# A nanobody against the helices and strand edge of a STAS-like domain

A surface that mixes exposed hydrophobic groups with amides and charges poses an awkward chemical problem. A binder has to cover the greasy parts closely while finding a partner for each polar group it takes out of water. The target here, a STAS-like domain-containing protein from an unclassified Mucilaginibacter, presented such a surface, spread over helices, neighbouring strands and loops.

The target sequence, which may be one domain of the protein: MSIKIVEVINSRNAMFHPDGLKLYTAIINELNNGAKKVQVDFSDIMVLTTQFLNASFGKLMMEKGMVYFYDKVDVISTDHLKTYNEKFNWVVDNIKNKDSYKPFLNMALS

The starting binder, a 113-residue nanobody (VHH): QVQLQESGGGLVQPGGSLRLSCAASGTNFRLLNMGWYRQAPGKERELVASITSRGSIAYAESVEGRFTISRDNVKNTLYLQMNSLKPEDTAMYYCRDFNYLSWGQGTQVTVSS

Here is the predicted structure of the unmutated complex.
Amino acid sequence: MSIKIVEVINSRNAMFHPDGLKLYTAIINELNNGAKKVQVDFSDIMVLTTQFLNASFGKLMMEKGMVYFYDKVDVISTDHLKTYNEKFNWVVDNIKNKDSYKPFLNMALS
Amino acid sequence: QVQLQESGGGLVQPGGSLRLSCAASGTNFRLLNMGWYRQAPGKERELVASITSRGSIAYAESVEGRFTISRDNVKNTLYLQMNSLKPEDTAMYYCRDFNYLSWGQGTQVTVSS
Repeated sequence: MSIKIVEVINSRNAMFHPDGLKLYTAIINELNNGAKKVQVDFSDIMVLTTQFLNASFGKLMMEKGMVYFYDKVDVISTDHLKTYNEKFNWVVDNIKNKDSYKPFLNMALS
Repeated sequence: QVQLQESGGGLVQPGGSLRLSCAASGTNFRLLNMGWYRQAPGKERELVASITSRGSIAYAESVEGRFTISRDNVKNTLYLQMNSLKPEDTAMYYCRDFNYLSWGQGTQVTVSS
């Protein structure tokens, strides 16, 4: 199953926490409907923030764990987003190491 | 883009140890998030351990405390140290890169008395 983020949030700017929750809900709905794996497609996304990723991928990781996330979610079409890996790893690091609940506060200070 | 080659599998007795290696080429290894998967006959492929480029690690419950994932960014190699092996650990083991979604060809681990 493939989820195109621009269609879920009706925007090319993946910036805001409420839009991250829309992506989270879309992923959970597909998995609850029996999908074994969901592809999350970043095609046409122009801007990405840790607030968006924390509310989407971060929420899934916190609720279900990192092993569940990697088993159920493939992320595609991120080559045009130069900071995707950095932002993704910030979300993962904050969940695993220290203050995992609100990593966007840490990103805003940096 | 990324080519991955596993090695180090083999036959061991219960309680034994093996160290798997995954050599990566074709990209900057130190930037990859990576993991080890396994697939037993008739079962789905499952993640057993993951490590980010910054060193954040996660384990499946079934292997935590027995398996250790690590990476060597100079040698461009991912490792899985497997201790206290059980017959249930018998599987084909694959490394995976999470950035380009590449798989290795796998290395067989067989734990049998």

Every judgement of binding here came from a prediction, as did every structure, and nothing was measured. Residues are numbered sequentially along each chain, without an antibody numbering scheme. Each variant was made from the working design, meaning the best one up to that point, and compared with it.

## CDR3 and CDR2 around target Y70 and D74

F98L, in the binder's CDR3, appeared to impair predicted binding. The phenylalanine had rested against Y70, on one of the target's helices, and with leucine there was no reliable model of the complex. Leucine is still hydrophobic but lacks a flat ring, so it may have covered the tyrosine less well in this background. The starting sequence remained the working design.

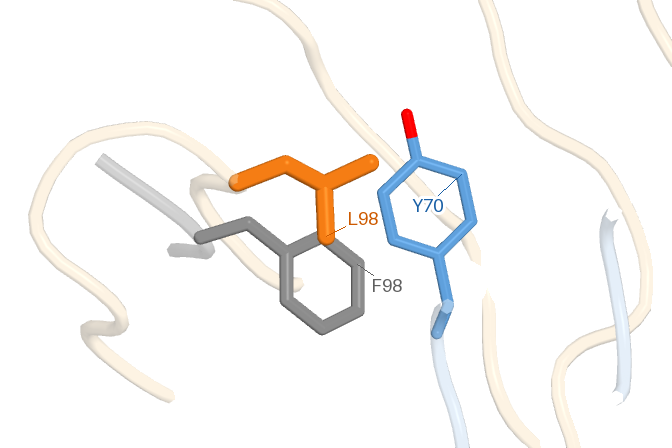
The F98L edit beside target Y70, with the old side chain in gray, the new one in orange and the target in blue. In every panel, a dashed line is a polar contact in that particular model; only those that persist from model to model count as bonds in the text.

The R96Y variant, also in CDR3, was assessed next, and its computed binding was far weaker than that of the working design. Binder R96 had formed a salt bridge with target D74, although it also lay close to the like charge of target K37. The tyrosine variant could not be placed with any certainty. Removing the charge presumably cost more at the aspartate than it saved at the lysine, and the arginine was kept.

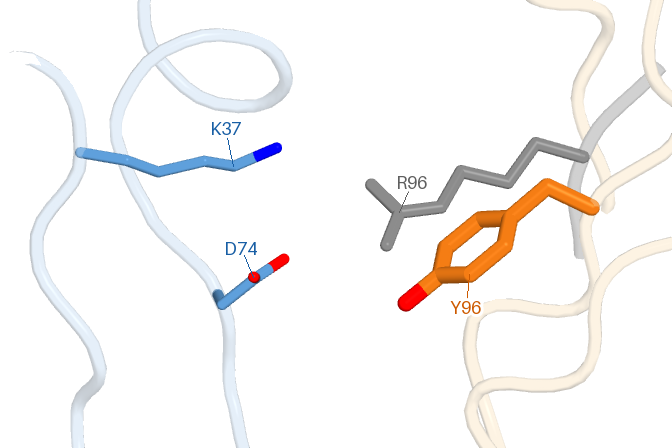
The R96Y edit with target K37 and D74.

The variant combining I57K in CDR2 with Y100F in CDR3, modelled with the target, was seemingly a much weaker binder. Binder I57 had made a backbone hydrogen bond to target K96, while binder Y100 had only grazed target D79. No dependable arrangement emerged for the variant. A new lysine near target K96 could have been repelled, but its effect could not be separated from the loss of the tyrosine hydroxyl. Neither edit was retained.

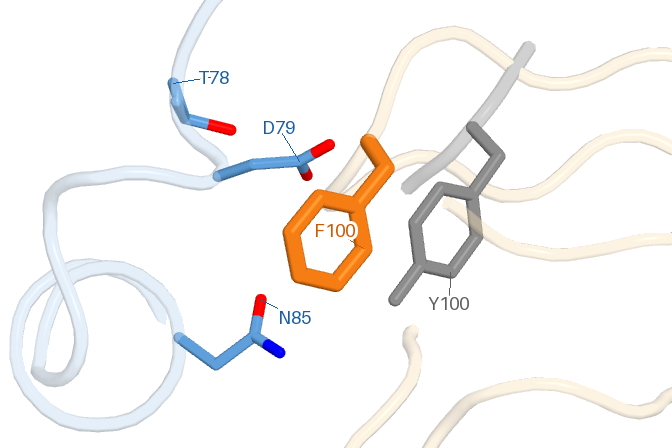
The Y100F edit with target T78, D79 and N85.

For N99A in CDR3, predicted binding was likely about equal to that of the working design. The asparagine had been hydrogen-bonded to target N85, whereas alanine made no persistent contact with the target. That bond apparently contributed little on balance, as often happens when water can satisfy the same groups. With nothing gained, N99 stayed.

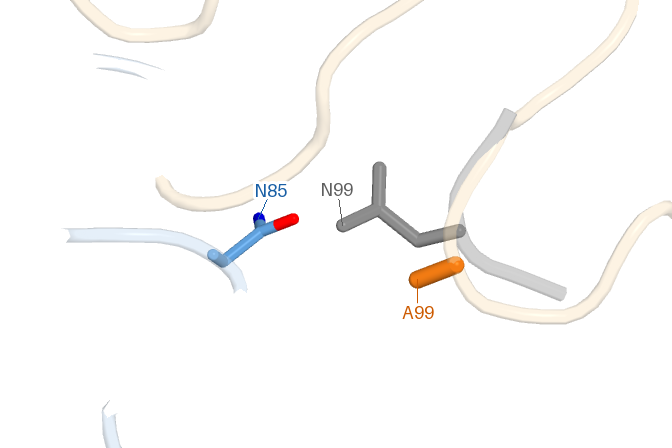
The N99A edit beside target N85.

Predicted affinity fell sharply following S50N in CDR2. The small serine had sat against target Y70, and the asparagine variant had no well-defined position on the target. My reading is that a longer, more polar amide fitted poorly so close to the ring, where it might have been buried without hydrogen-bonding partners. The edit was dropped.

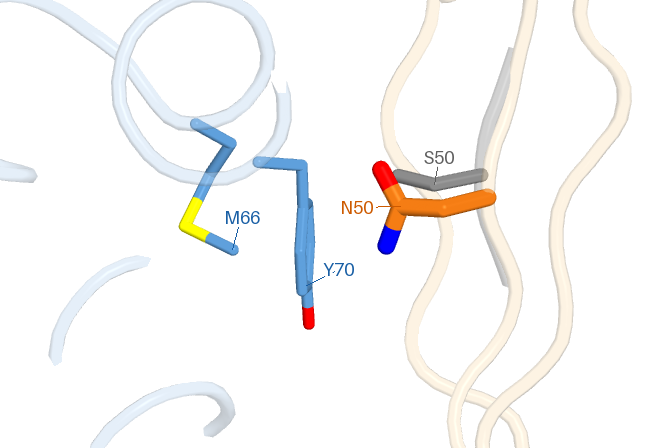
The S50N edit with target M66 and Y70.

Modelled binding after R96N was much weaker. Asparagine is neutral and considerably shorter than arginine, so it could not reproduce the salt bridge from CDR3 to target D74, and the complex was left unresolved. Polarity alone did not seem sufficient here, and the working design was unchanged.

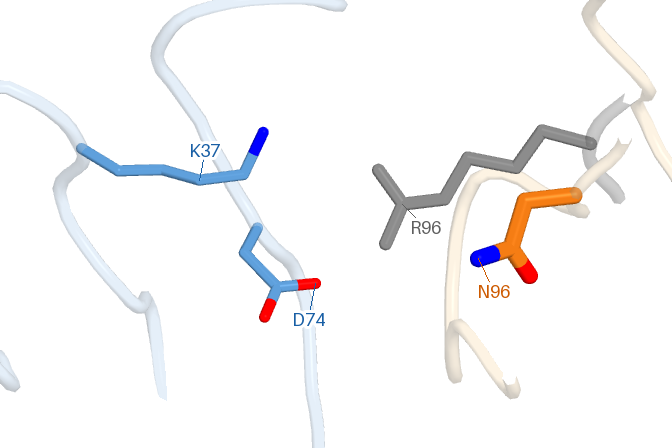
The R96N edit with target K37 and D74.

Together, the CDR3 edits F98L and L101N appeared to impair predicted binding. Binder F98 had lain against target Y70 and binder L101 against target D74, and the model was too uncertain to show what replaced those contacts. F98L alone had already produced a setback of similar size, so this result said little about asparagine at 101. Both edits were set aside.

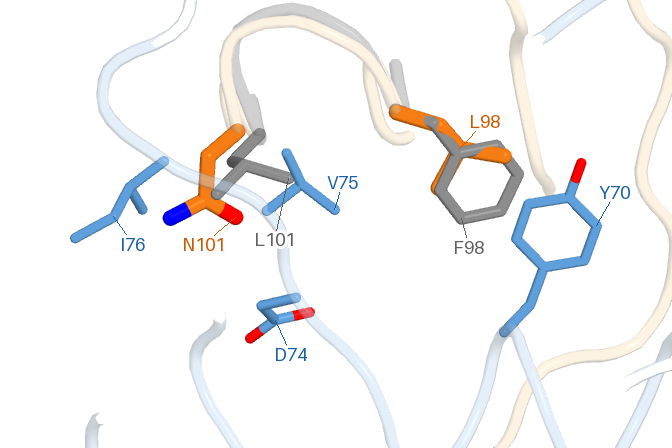
The F98L and L101N edits with target Y70, D74, V75 and I76.

When the R96H variant was assessed, its computed binding was far weaker than that of the working design, and it yielded no trustworthy bound structure. Histidine is mostly uncharged near neutral pH and lacks arginine's reach. Taken with tyrosine and asparagine, it suggested that target D74 was best met by a long, positively charged side chain. Binder R96 was again retained.

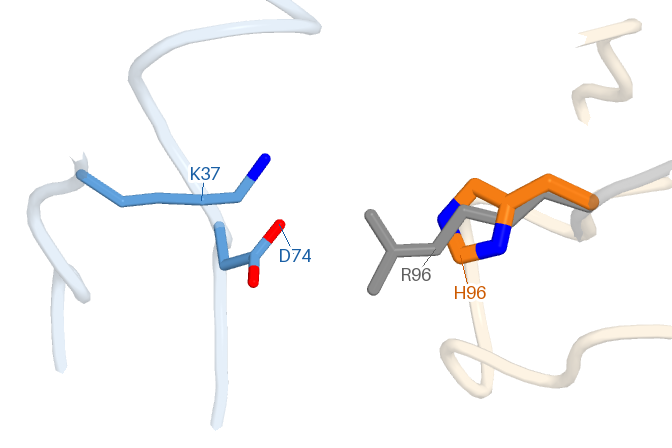
The R96H variant laid onto the earlier design's pose, with target K37 and D74.

## The CDRs along the target from D79 to K96

The N33D variant, altered in CDR1 and modelled in complex, was seemingly a far weaker binder. The asparagine had made a hydrogen bond to target N89, and no firm placement was found with aspartate. The two side chains have almost the same shape, which points to chemistry as the cause: aspartate gives up a hydrogen-bond donor and brings a charge that is costly to bury. The edit was not carried forward.

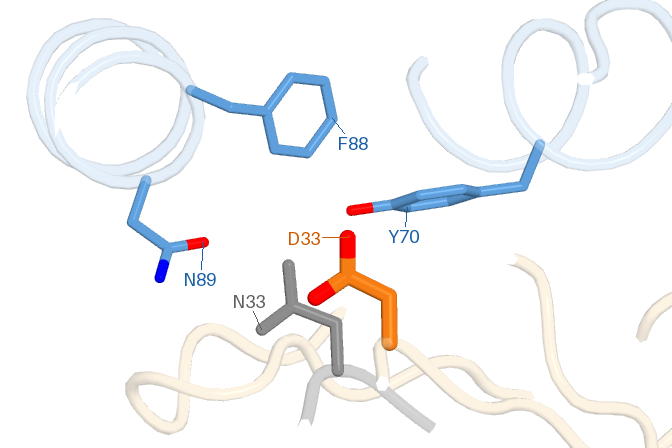
The N33D edit with target Y70, F88 and N89.

For S56K in CDR2 combined with R96Y in CDR3, predicted binding was likely far worse than that of the working design. The edits removed two side chains that had engaged target carboxylates, the serine hydrogen-bonded to D93 and the arginine paired with D74. The new contacts could not be read reliably. Since R96Y had been very damaging alone, the lysine could not be judged beyond its failure to rescue the variant, and neither edit was kept.

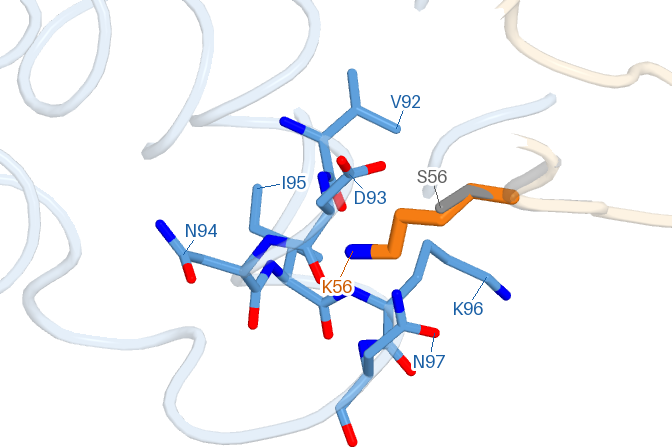
The S56K edit, with the variant laid onto the earlier design's pose, beside target V92 through N97.

Following Y100K in CDR3, predicted affinity increased greatly. Where the tyrosine had merely brushed D79, in a target loop, the lysine formed a salt bridge with it. Next door, binder L101 gained packing against target I76. A flexible, positively charged side chain suits a loop carboxylate, and the new pairing may have helped settle CDR3 against the adjoining target strand. This variant became the working design.

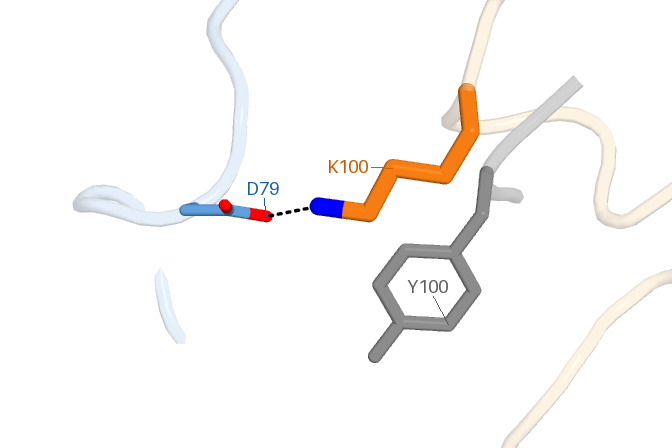
The Y100K edit beside target D79.

Computed binding after the paired CDR2 edits S53V and R54S was much weaker. Binder S53 had been hydrogen-bonded to target N89, while binder R54 had lain against that same asparagine and made a salt bridge with target D93. The variant gave no convincing complex. Valine has no hydroxyl, and serine may have been too short to replace the arginine's contacts, so either edit could have been responsible. Both were discarded.

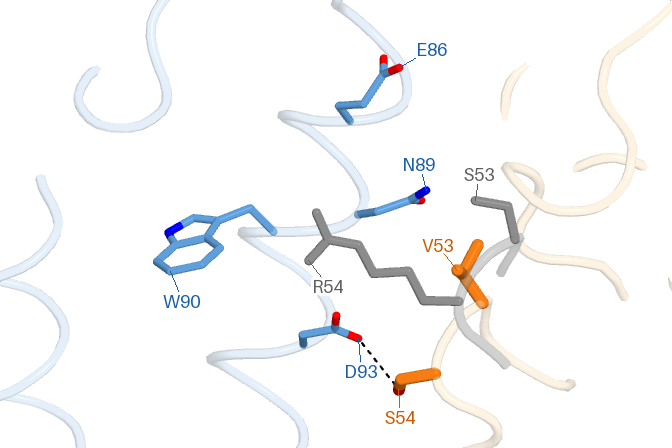
The S53V and R54S edits with target E86, N89, W90 and D93.

## The helical surface around target Y70 and N89

F98I in CDR3 appeared to impair predicted binding severely. Isoleucine still touched target Y70, as phenylalanine had, but the hydrogen bond from binder framework residue Y37 to the backbone of target Y70 disappeared. Binder R96 also no longer lay near target K37, a relief that evidently did not compensate. Isoleucine branches close to the backbone, and that shape may have disturbed the fit of its neighbours. The working design did not change.

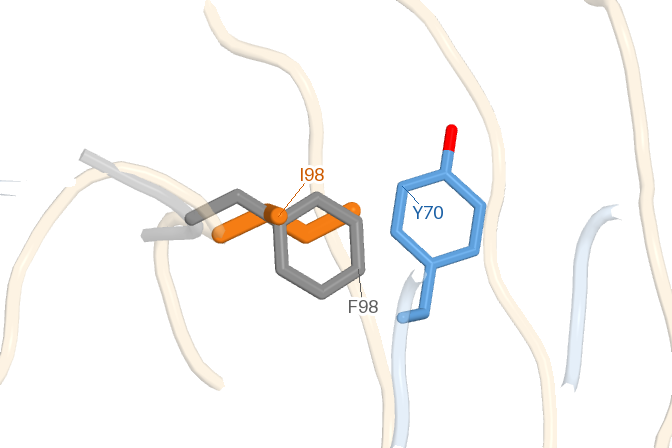
The F98I edit beside target Y70.

The variant assessed next carried R54N in CDR2 and F98L in CDR3, and its modelled binding was stronger than that of the working design. Binder N54 kept the packing against target N89 and replaced the salt bridge to target D93 with a hydrogen bond. Binder L98 maintained contact with target Y70, and binder N33 gained a hydrogen bond to target N85.

F98L had been unfavorable in the starting sequence, so its effect may have depended on N54, on K100, or on both. R54N was never tried alone, and neither edit could be given the credit separately. Both joined Y100K in the working design.

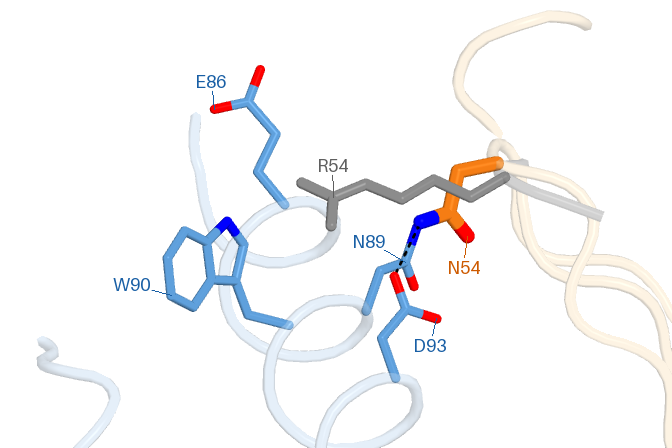
The R54N edit with target E86, N89, W90 and D93.

Modelled with the target, the S53Q variant was seemingly a much weaker binder. This CDR2 serine had made a hydrogen bond to target N89, and with glutamine the binder's position became uncertain. Glutamine can also form hydrogen bonds, but its polar end lies much farther from the backbone. A preference for a small hydroxyl would fit both this result and the earlier variant containing S53V. The serine stayed.

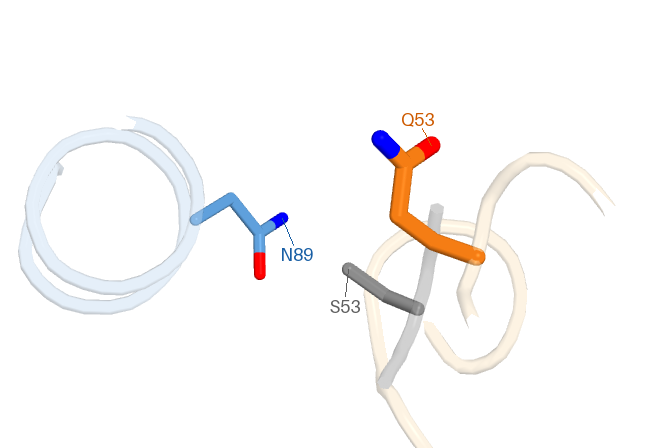
The S53Q edit beside target N89.

For A58V in CDR2, predicted binding was likely better than that of the working design. In that design the alanine made only glancing contact with target M66, V67 and K96. Valine packed against target M66 and Y70, and its two extra methyl groups probably filled spare room on this hydrophobic patch without adding any polar group in need of a partner. A58V was taken into the working design.

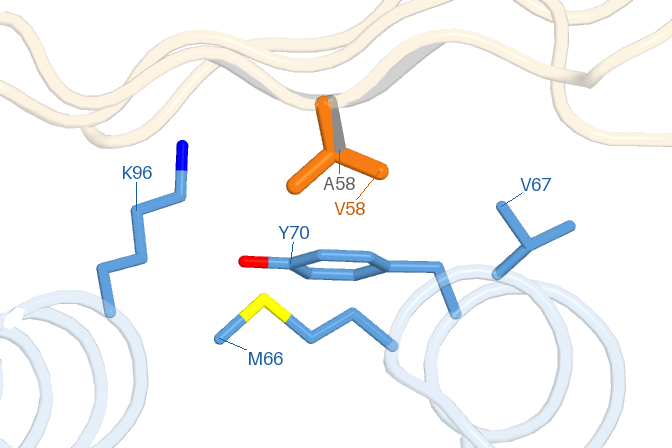
The A58V edit with target M66, V67, Y70 and K96.

## CDR1 and CDR3 around target N85 and F88

Predicted affinity decreased greatly following N33M in CDR1. The asparagine had been hydrogen-bonded to both target N85 and N89. Methionine instead lay against target F88 and V92, and the binder shifted. The backbone hydrogen bond of binder L31 moved from target N85 to N89, binder R96 gained one to the backbone of target Y70, and the backbone of binder N99 gained one to target Y84.

Meanwhile the binder's framework lost the bond from Y37 to the backbone of target Y70 and the packing of L47 on target V67. The new contacts apparently did not repay the loss of the old arrangement, and N33 was kept.

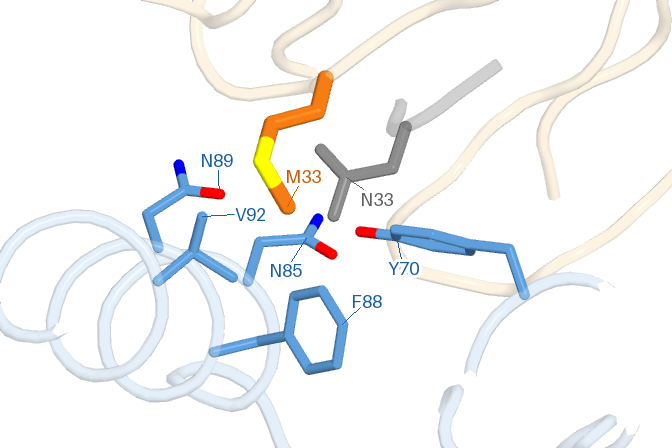
The N33M edit with target Y70, N85, F88, N89 and V92.

Computed binding after N99F in CDR3 was weaker. The asparagine had rested on target Y84 and been hydrogen-bonded to target N85, whereas phenylalanine nestled among target V75, Y84 and F88. Elsewhere, binder N33 lost its bond to target N85 and binder V58 lost contact with target Y70. Because alanine had been tolerated here in an earlier background, I suspect that the ring's bulk and these knock-on losses mattered more than the missing amide. The edit was not adopted.

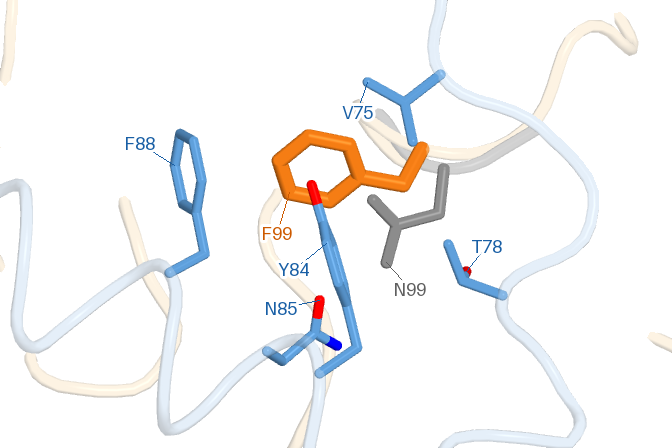
The N99F edit with target V75, T78, Y84, N85 and F88.

The CDR1 pair L32Y and N33E appeared to impair predicted binding severely. Binder L32 had scarcely reached target N85, while binder N33 had bridged target N85 and N89. The variant could not be positioned with confidence. Glutamate is both charged and longer than asparagine, so trouble would be consistent with N33D and N33M, though the larger tyrosine may have contributed too. Neither edit was kept.

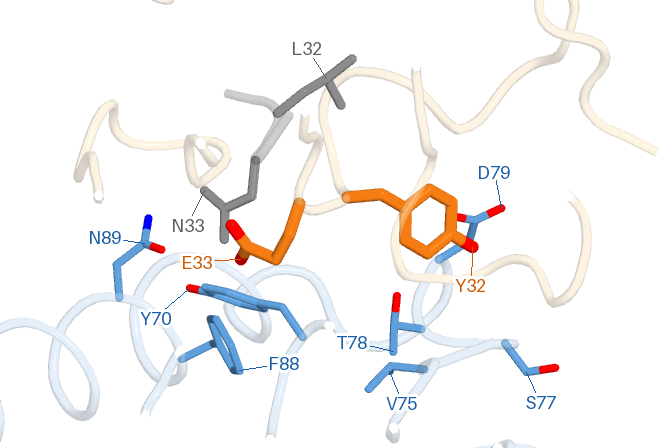
The L32Y and N33E edits with target residues including Y70, D79, F88 and N89.

## The interface as a whole

The best design overall carried R54N, A58V, F98L and Y100K. It was predicted to bind far better than the starting nanobody, and its interface was modelled with confidence.

The final sequence: QVQLQESGGGLVQPGGSLRLSCAASGTNFRLLNMGWYRQAPGKERELVASITSNGSIVYAESVEGRFTISRDNVKNTLYLQMNSLKPEDTAMYYCRDLNKLSWGQGTQVTVSS

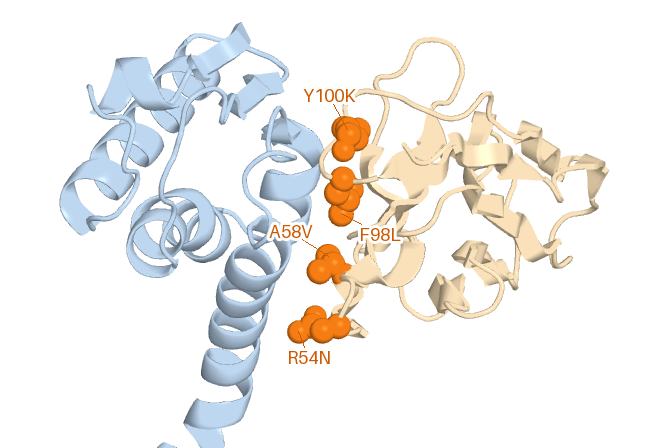
The final complex, with the target in pale blue, the binder in pale orange and the side chains that differ from the start as orange spheres.

Along the target's acidic strand and loop, the predictions favored long, positively charged side chains in CDR3. Binder R96 paired with target D74 and binder K100 with target D79, while binder L101 lay against target D74 and I76. Tyrosine, asparagine and histidine were all poor substitutes for the arginine.

Around target Y70, they favored a close fit, with a small serine at binder position 50 and valine at 58. Position 98 took phenylalanine or, alongside N54 and K100, leucine. The binder's framework also took part, through Y37 and L47 near that tyrosine and a salt bridge from E44 to target K36, though these positions were never edited.

On the polar helical face formed by target N85, N89 and D93, the favored design offered compact, neutral hydrogen-bonding groups at binder N33, S53, N54 and S56. The evidence was firmest for N33 and S53, where single edits were very costly.

The predictions therefore argued against removing the charge at binder position 96, putting an acid or a long hydrophobic chain at 33, enlarging the serines at 50 and 53, or using isoleucine at 98 or phenylalanine at 99. They favored added hydrophobic bulk where it was modest and left the surrounding hydrogen bonds intact.